# A nanobody against 8-oxo-dGTP diphosphatase

The target is 8-oxo-dGTP diphosphatase from Desulfuromonas thiophila.

Target sequence: MREPLAQTTVRPARQVSAAILLRDNQLLLARRLPRQGLGGYWELPGGKCETGETPAACLRRELAEELCISARIGACFSRTFHRYPRGLICTHSLFVASYHGQLLLREHDQLAWVAIPRLLDYRLTAANVPIVQRLQAWWRQSG

Starting nanobody, numbered sequentially along the chain: DVQLQASGGGSVQAGGSLRLSCVASQNLELLLTVGWYRQVPGSQRERVALILYTPIKYAGSVEGRFTISRDNAKNSIYLQMNNLKPEDSAVYYCRAGNNGDYWGQGTQVTVSS

The two are predicted to dock like this:
């Protein structure tokens, strides 16, 4: 039996940015809308990078679109990979150094400021779990 | 590499104040952790005050008396030390860390009773 003529090539990982926005010891999480894929799951705000867009530029754009804030992006915390059936994503987790504006929901149905030790009590997307675990470890080791 | 230059140490009487400064050679916003440590001869370095990107942690012995701050435009970290006590005498080191330990050269603080 002959396989289809499709060629198998390594696709580049889809670049994604995710926000680490801290207020004191609390991280901002956002809950996905019920009608979205993974509706009801919590995530770090962010999104897919556009062609030619740096992770920092991507995150600034996504925070303006999703939360109506103008953010200055700081240090990169981590780069993590997650395998989907459709391909690989590379998530750049970036600190938000500062922001202006009121947090308004445009693309999520709830926000929560969650203490770092309690982050895994939330139903997080699978791609974000490793990010949160690394953040918790960093917090404990730096204390 | 990040270069850190600490200054502002000196001698004061108990109850006095000093302000330590630390200037970095590159943008501090790109570093995850910045802070101040101190060391008395014969002891290990101990954390005094740490900024974990945003949250601040103080050693219990200095809380309420010391204030850490950061001025990103000047690439500088400060430690305002008030109501100084003889047990605060030490060499104070600034640190900026993420993937490596970058330390300043230290500045001596001496508090006389």
């Amino acid at each position: 039996m002959r396989e289809p003529l499709a060629q198998t090539t390594v696709r580049p990982a889809r670049q994604v940015s995710a926000a680490i926005l801290l207020r004191d010891n609390q991280l901002l999480l956002a809950r996905r809308l019920p009608r979205q894929g993974l509706g009801g799951y919590w995530e770090l705000p962010g999104g897919k990078c556009e062609t030619g867009e740096t992770p920092a530029a991507c995150l600034r754009r996504e925070l303006a679109e999703e939360l109506c804030i103008s953010a200055r992006i700081g240090a990169c915390f981590s780069r993590t990979f997650h395998r989907y059936p459709r391909g690989l994503i590379c998530t750049h987790s970036l600190f938000v150094a500062s922001y202006h504006g009121q947090l308004l929901l445009r693309e999520h149905d709830q926000l929560a400021w969650v203490a770092i030790p309690r982050l895994l009590d939330y139903r997080l997307t699978a791609a974000n779990v490793p990010i949160v675990q690394r953040l918790q470890a960093w917090w404990r080791q730096s204390g | 590499d990040v270069q850190l230059q600490a200054s502002g140490g000196g001698s004061v009487q108990a109850g006095g104040s000093l302000r330590l400064s630390c200037v970095a050679s590159q943008n501090l916003e790109l570093l995850l952790t910045v802070g101040w440590y101190r060391q008395v001869p014969g002891s290990q370095r101990e954390r005094v005050a740490l900024i974990l990107y945003t949250p601040i942690k103080y050693a219990g012995s200095v809380e309420g008396r010391f204030t850490i701050s950061r001025d990103n435009a000047k690439n500088s970290i400060y430690l305002q030390m008030n109501n100084l006590k003889p047990e605060d005498s030490a060499v104070y080191y600034c640190r900026a860390g993420n993937n490596g330990d970058y330390w300043g050269q230290g500045t001596q603080v001496t508090v006389s009773s």

All structures and binding outcomes here are computed predictions, not laboratory measurements.

## 1. Tyr53Phe

For Tyr53Phe, the model expects binding to fall relative to the starting design, which serves as the template. Tyr53, in CDR2, lies against the target's Ala75 and Phe95 and hydrogen-bonds to the Ala75 backbone. Phenylalanine keeps the ring but lacks the hydroxyl, and the variant has no reliable pose. The hydrogen bond probably helps anchor the loop.

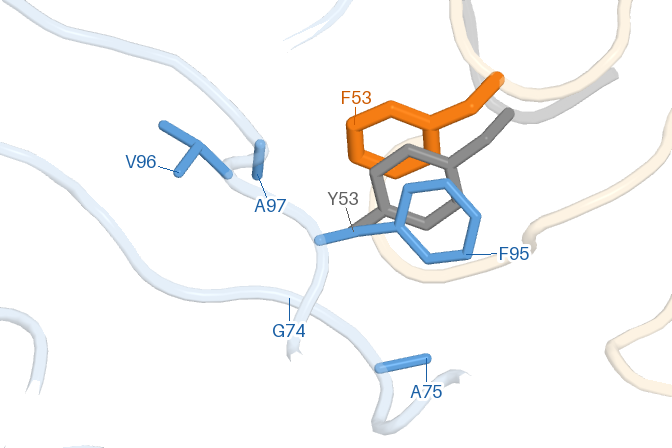
Tyr53Phe near target Ala75, Phe95 and Ala97, with the old side chain gray, the new one orange and target residues blue. Each close-up shows one of several predicted models, with close polar atoms joined by dashes; the text goes by what most predictions agree on, which may be fewer bonds.

## 2. Thr54Asn

Taken on its own, Thr54Asn appears to disfavor predicted binding. Thr54, also in CDR2, only grazes the target's Leu22, and with asparagine the model cannot place the binder confidently. A polar amide may be a poor neighbor for this nonpolar group.

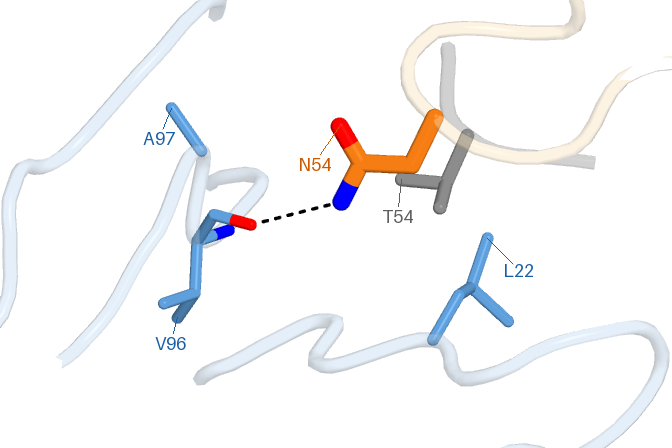
Thr54Asn beside target Leu22, Val96 and Ala97.

## 3. Leu52Pro

If Leu52Pro is applied, predicted binding goes down. Leu52 of CDR2 rests on Trp138 and Ser142 in a target helix. Proline shortens the side chain's reach and constrains the backbone, either of which could explain why no dependable pose emerges.

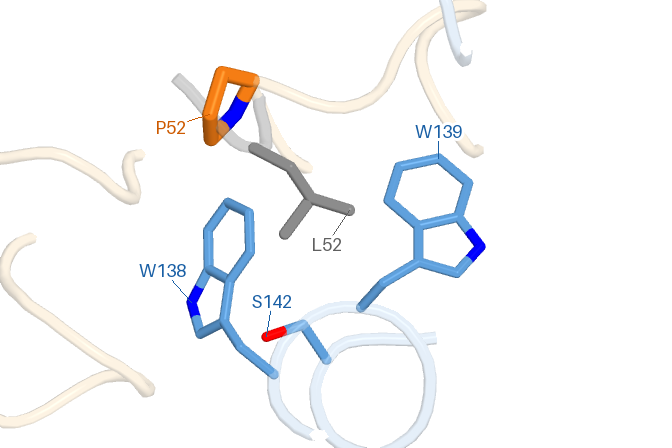
Leu52Pro, laid onto the template's pose, near target Trp138, Trp139 and Ser142.

## 4. Leu30Gly

The Leu30Gly variant looks like a worse predicted binder than the template. Leu30, in CDR1, merely brushes the target's Gly74 and Ala75, yet glycine leaves the pose uncertain. So light a contact hardly explains the result; glycine may make the loop too flexible.

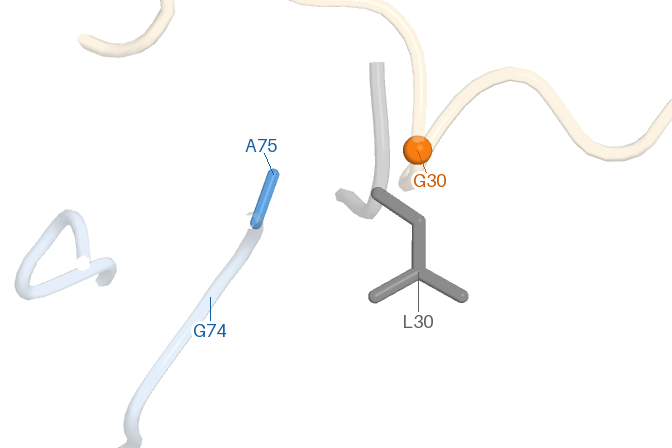
Leu30Gly beside target Gly74 and Ala75.

## 5. Leu52Ile

With Leu52Ile, the binder is predicted to grip the target less well. Isoleucine matches leucine in size and hydrophobicity, but no convincing pose replaces the one seated on target Trp138 and Ser142. Shape seems to matter here, since isoleucine branches closer to the backbone.

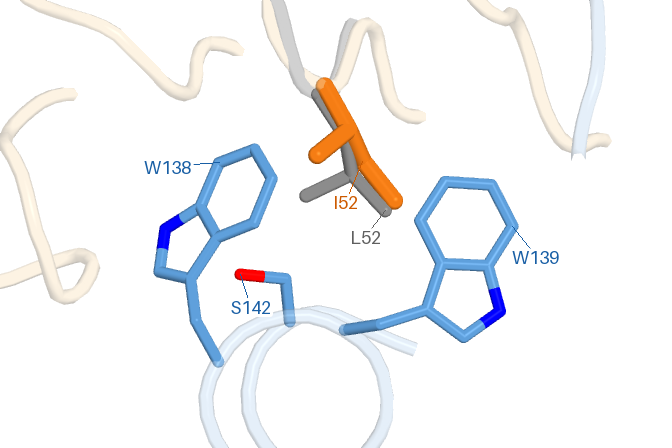
Leu52Ile near target Trp138, Trp139 and Ser142.

## 6. Leu32Arg

For Leu32Arg, the model expects weaker binding. Leu32 of CDR1 nestles against the target's Phe77 and Phe95, whereas the arginine variant cannot be docked with confidence. Pressing a charge into this aromatic patch probably costs too much hydration.

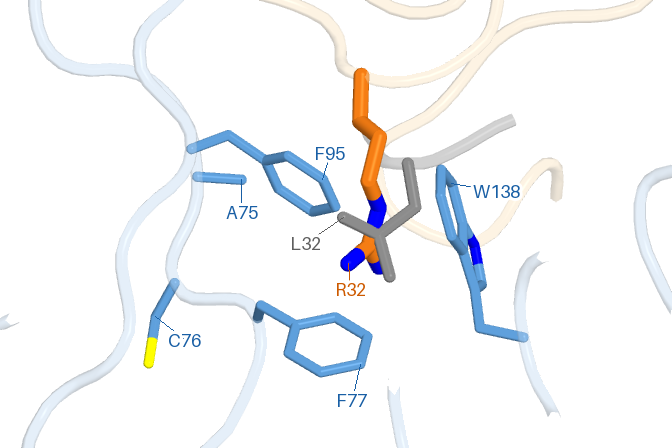
Leu32Arg near target Phe77, Phe95 and Trp138.

## 7. Thr33Leu

By itself, Thr33Leu appears to favor predicted binding strongly, and this variant becomes the template. Thr33, in CDR1, skims the target's Trp138, while the new leucine makes no consistent target contact.

The changes lie elsewhere. Binder Lys57 gains a hydrogen bond to the backbone of target Trp139, and Asn98 of CDR3 settles against target Ala75. Meanwhile, binder Glu29 loses its backbone hydrogen bond with target Ala75, Leu32 leaves target Phe77, and Leu52 leaves target Ser142. The benefit is presumably indirect, perhaps through the way leucine supports the loops.

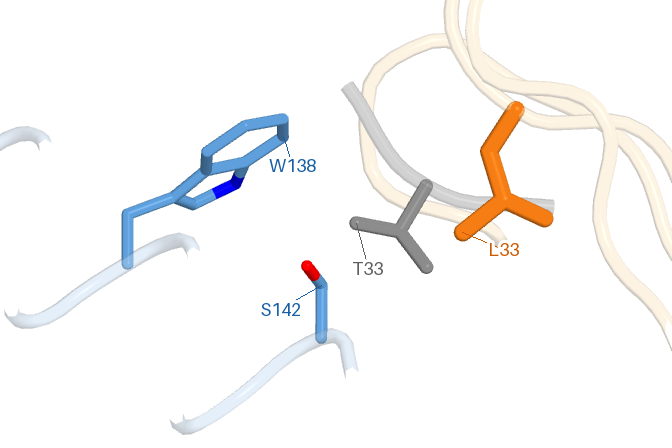
Thr33Leu with target Trp138 and Ser142.

## 8. Leu52Pro

If Leu52Pro is applied to the new template, predicted binding drops sharply. Leu52 now lies against both Trp138 and Trp139 of the target, and proline again yields no trustworthy pose. Its small, rigid ring probably cannot cover the tryptophans as leucine does.

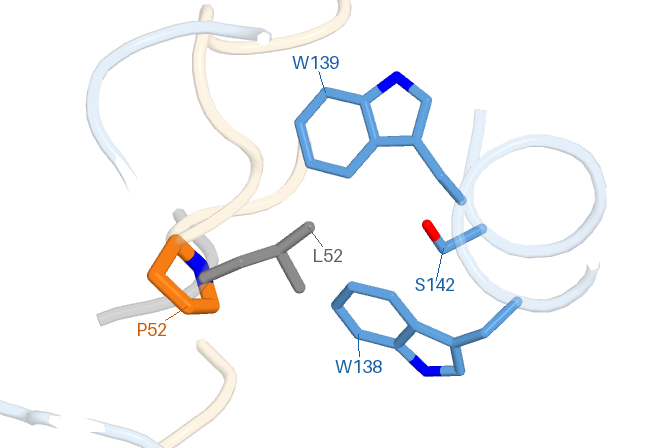
Leu52Pro, laid onto the template's pose, near target Trp138, Trp139 and Ser142.

## 9. Glu29Asp

The Glu29Asp variant looks like neither a better nor a worse predicted binder, and the template is retained. Glu29, in CDR1, forms a salt bridge with the target's Arg72. The shorter aspartate instead engages Arg72 through a backbone hydrogen bond, while binder Arg47 gains contact with target Ser142. Either the salt bridge contributes little or the new contacts offset its loss.

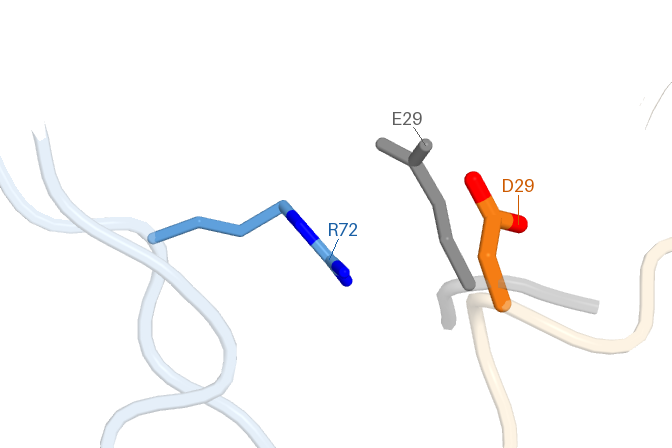
Glu29Asp beside target Arg72.

## 10. Leu52Ser

With Leu52Ser, the binder's predicted grip is much worse, and its pose becomes uncertain. Small, polar serine offers little to the target's Trp138 and Trp139. Together with proline and isoleucine, it suggests that this site needs both the nonpolar bulk and the shape of leucine.

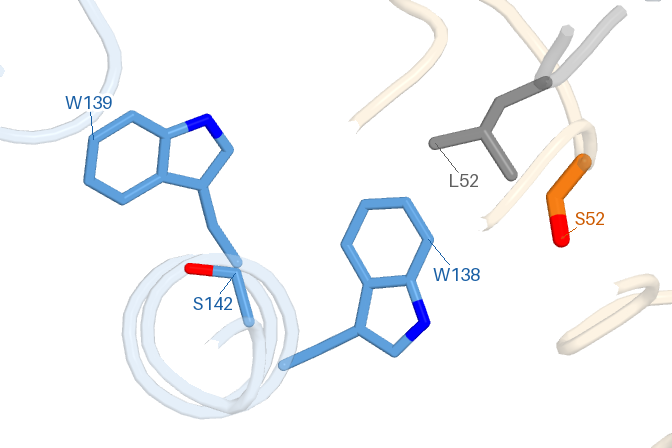
Leu52Ser near target Trp138, Trp139 and Ser142.

## 11. Leu32Lys

For Leu32Lys, the model expects binding to fall steeply. In this template Leu32 leans on the target's Phe95, and with lysine no reliable arrangement is found. As with arginine, a long, positively charged side chain seems ill suited to the aromatic surface.

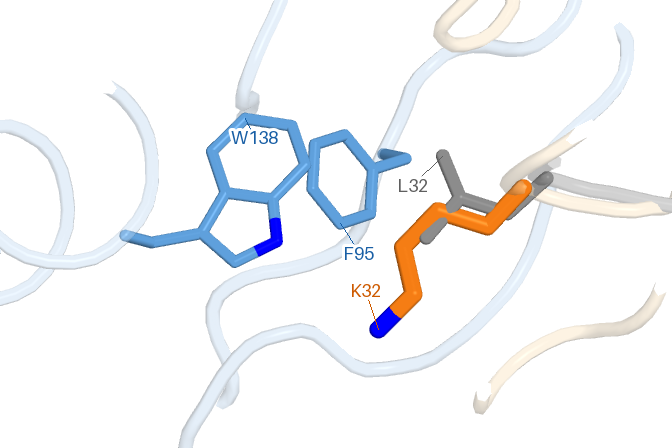
Leu32Lys near target Phe95 and Trp138.

## 12. Lys57Leu

Taken alone, Lys57Leu appears to disfavor predicted binding heavily. Lys57, in CDR2, lies along the target's Trp139 and hydrogen-bonds to that residue's backbone and to Ser142. Leucine touches target Trp139 and Asp24 but makes neither bond.

The pose shifts, bringing hydrogen bonds from binder Tyr37 and Thr54 to the backbones of target Ser142 and Ala97, respectively, and a contact between binder Arg47 and target Ser142. These additions apparently cannot make up for the lysine.

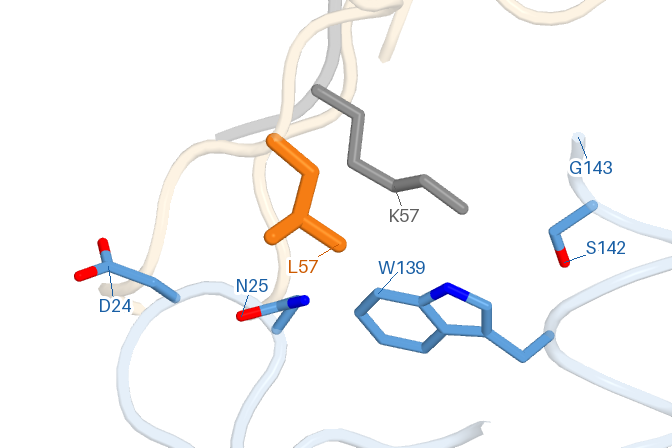
Lys57Leu near target Asp24, Trp139 and Ser142.

## 13. Pro55Arg

If Pro55Arg is introduced, predicted binding goes far down. Pro55 of CDR2 fits against the target's Leu22, Asp24 and Trp139. Arginine could in principle pair with Asp24, but the model finds no credible pose. Proline's compact ring probably both fills this niche and shapes the loop.

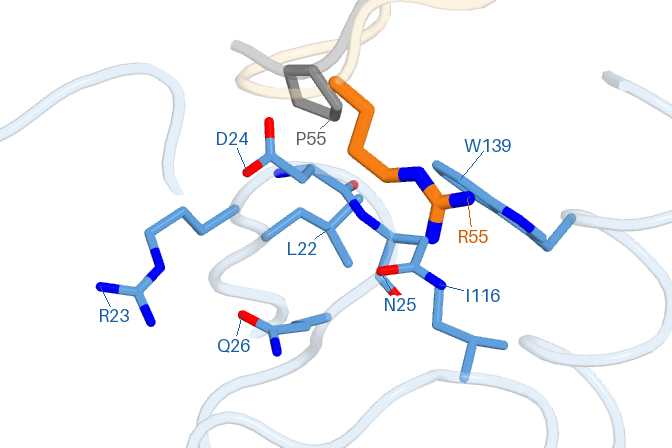
Pro55Arg, laid onto the template's pose, near target Leu22, Asp24 and Trp139.

## 14. Ile56Thr

The Ile56Thr variant looks like a poorer predicted binder than the template. Ile56, in CDR2, has no persistent target contact. Threonine just reaches target Trp139, but the pose moves and binder Asn98 loses its contact with target Ala75. Isoleucine may therefore help hold the binder's own structure in register.

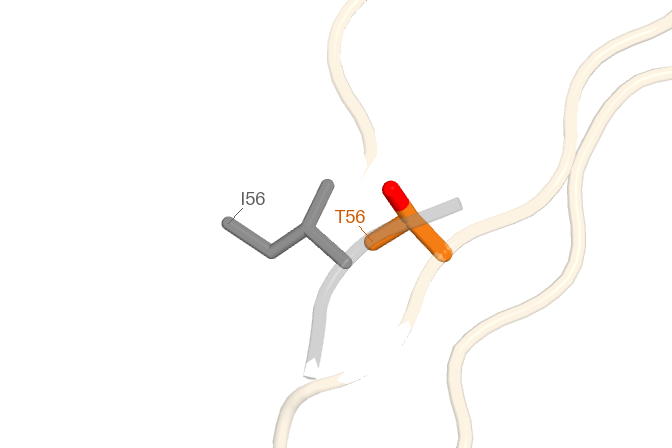
Ile56Thr, with no target residue close enough to be drawn.

## 15. Leu50Val

With Leu50Val, the binder is predicted to hold the target far less well. Leu50, in CDR2, makes only glancing contact with the target's Ser142, yet the smaller valine leaves no dependable pose. The contacts do not account for so large a loss, which may arise from packing within the nanobody.

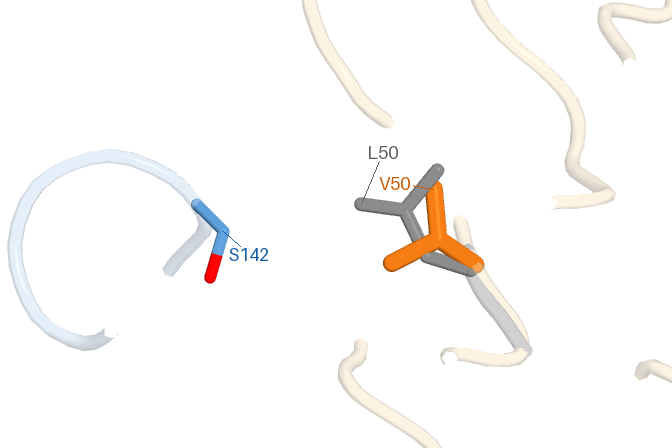
Leu50Val, laid onto the template's pose, near target Ser142.

## 16. Lys57His

For Lys57His, the model expects a large fall in binding, and it cannot settle on a pose. Histidine can form hydrogen bonds, but it is shorter than lysine and mostly uncharged. Considered alongside leucine, it suggests that target Trp139 and Ser142 are best served by a long, flexible chain with a charged donor at its tip.

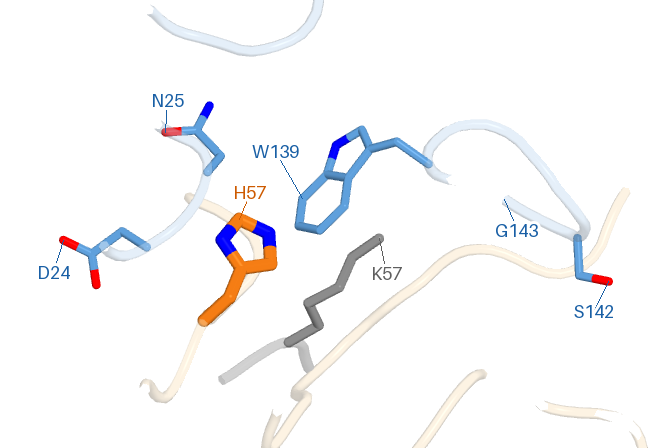
Lys57His near target Asp24, Trp139 and Ser142.

## 17. Thr54Leu

On its own, Thr54Leu appears to favor predicted binding greatly, and the substitution is kept. Thr54 only grazes the target's Leu22 and Ala97, whereas leucine sits against Ala97 and Tyr99 on a target strand. The larger hydrocarbon side chain probably covers a nonpolar surface that threonine leaves open, which also fits the poorer showing of asparagine.

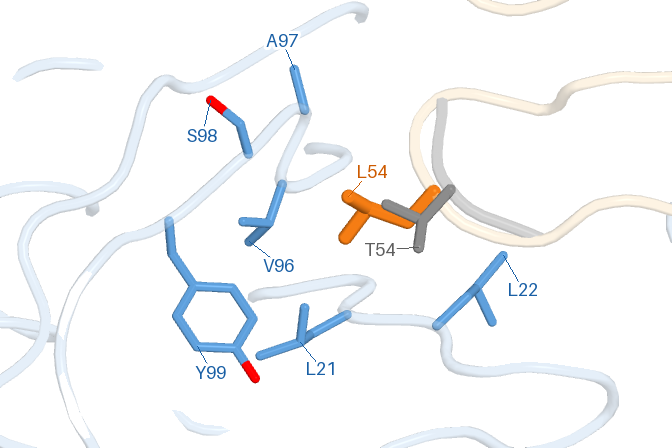
Thr54Leu near target Leu22, Ala97 and Tyr99.

## What the target wants from a binder

The best design is Thr33Leu/Thr54Leu, predicted to bind far better than the starting nanobody and modelled with a confident interface.

Its sequence: DVQLQASGGGSVQAGGSLRLSCVASQNLELLLLVGWYRQVPGSQRERVALILYLPIKYAGSVEGRFTISRDNAKNSIYLQMNNLKPEDSAVYYCRAGNNGDYWGQGTQVTVSS

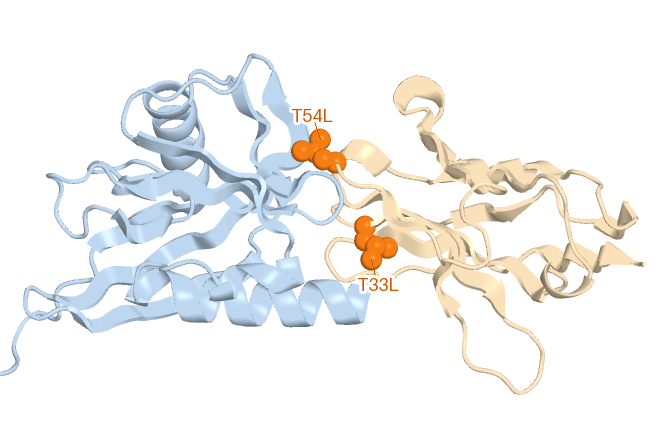
The final complex, with the target pale blue, the binder pale orange and the side chains of Thr33Leu/Thr54Leu as orange spheres.

The predictions favor an interface carried mainly by CDR2, with nonpolar side chains fitted to the target's strands and helical tryptophans. Binder Leu52 covers target Trp138 and Trp139, Leu54 meets target Ala97 and Tyr99, and Pro55 fits against target Leu22, Asp24 and Trp139. From CDR1, Leu32 adds hydrophobic contact with target Phe95 and Trp138.

Two binder side chains combine packing with hydrogen bonding. Tyr53 lies on target Gly74, Phe95 and Ala97 while bonding to the Ala75 backbone, and Lys57 runs along target Trp139, bonding to its backbone and to Ser142. Binder Asn98 and the framework residue Arg47 add contacts with target Ala75 and Gly143, respectively. Binder position 29 accepts either acidic residue, and the best design reaches target Arg72 there without a salt bridge.

The predictions also favor leucine at binder positions 30, 33 and 50 and isoleucine at 56, although these touch the target little or not at all. They disfavor a positive charge at 32 or 55, a polar amide at 54, loss of the hydroxyl at 53, and shorter side chains at 57. At 52, even leucine's isomer is predicted to weaken binding, so hydrophobicity appears to pay only when the shape also fits.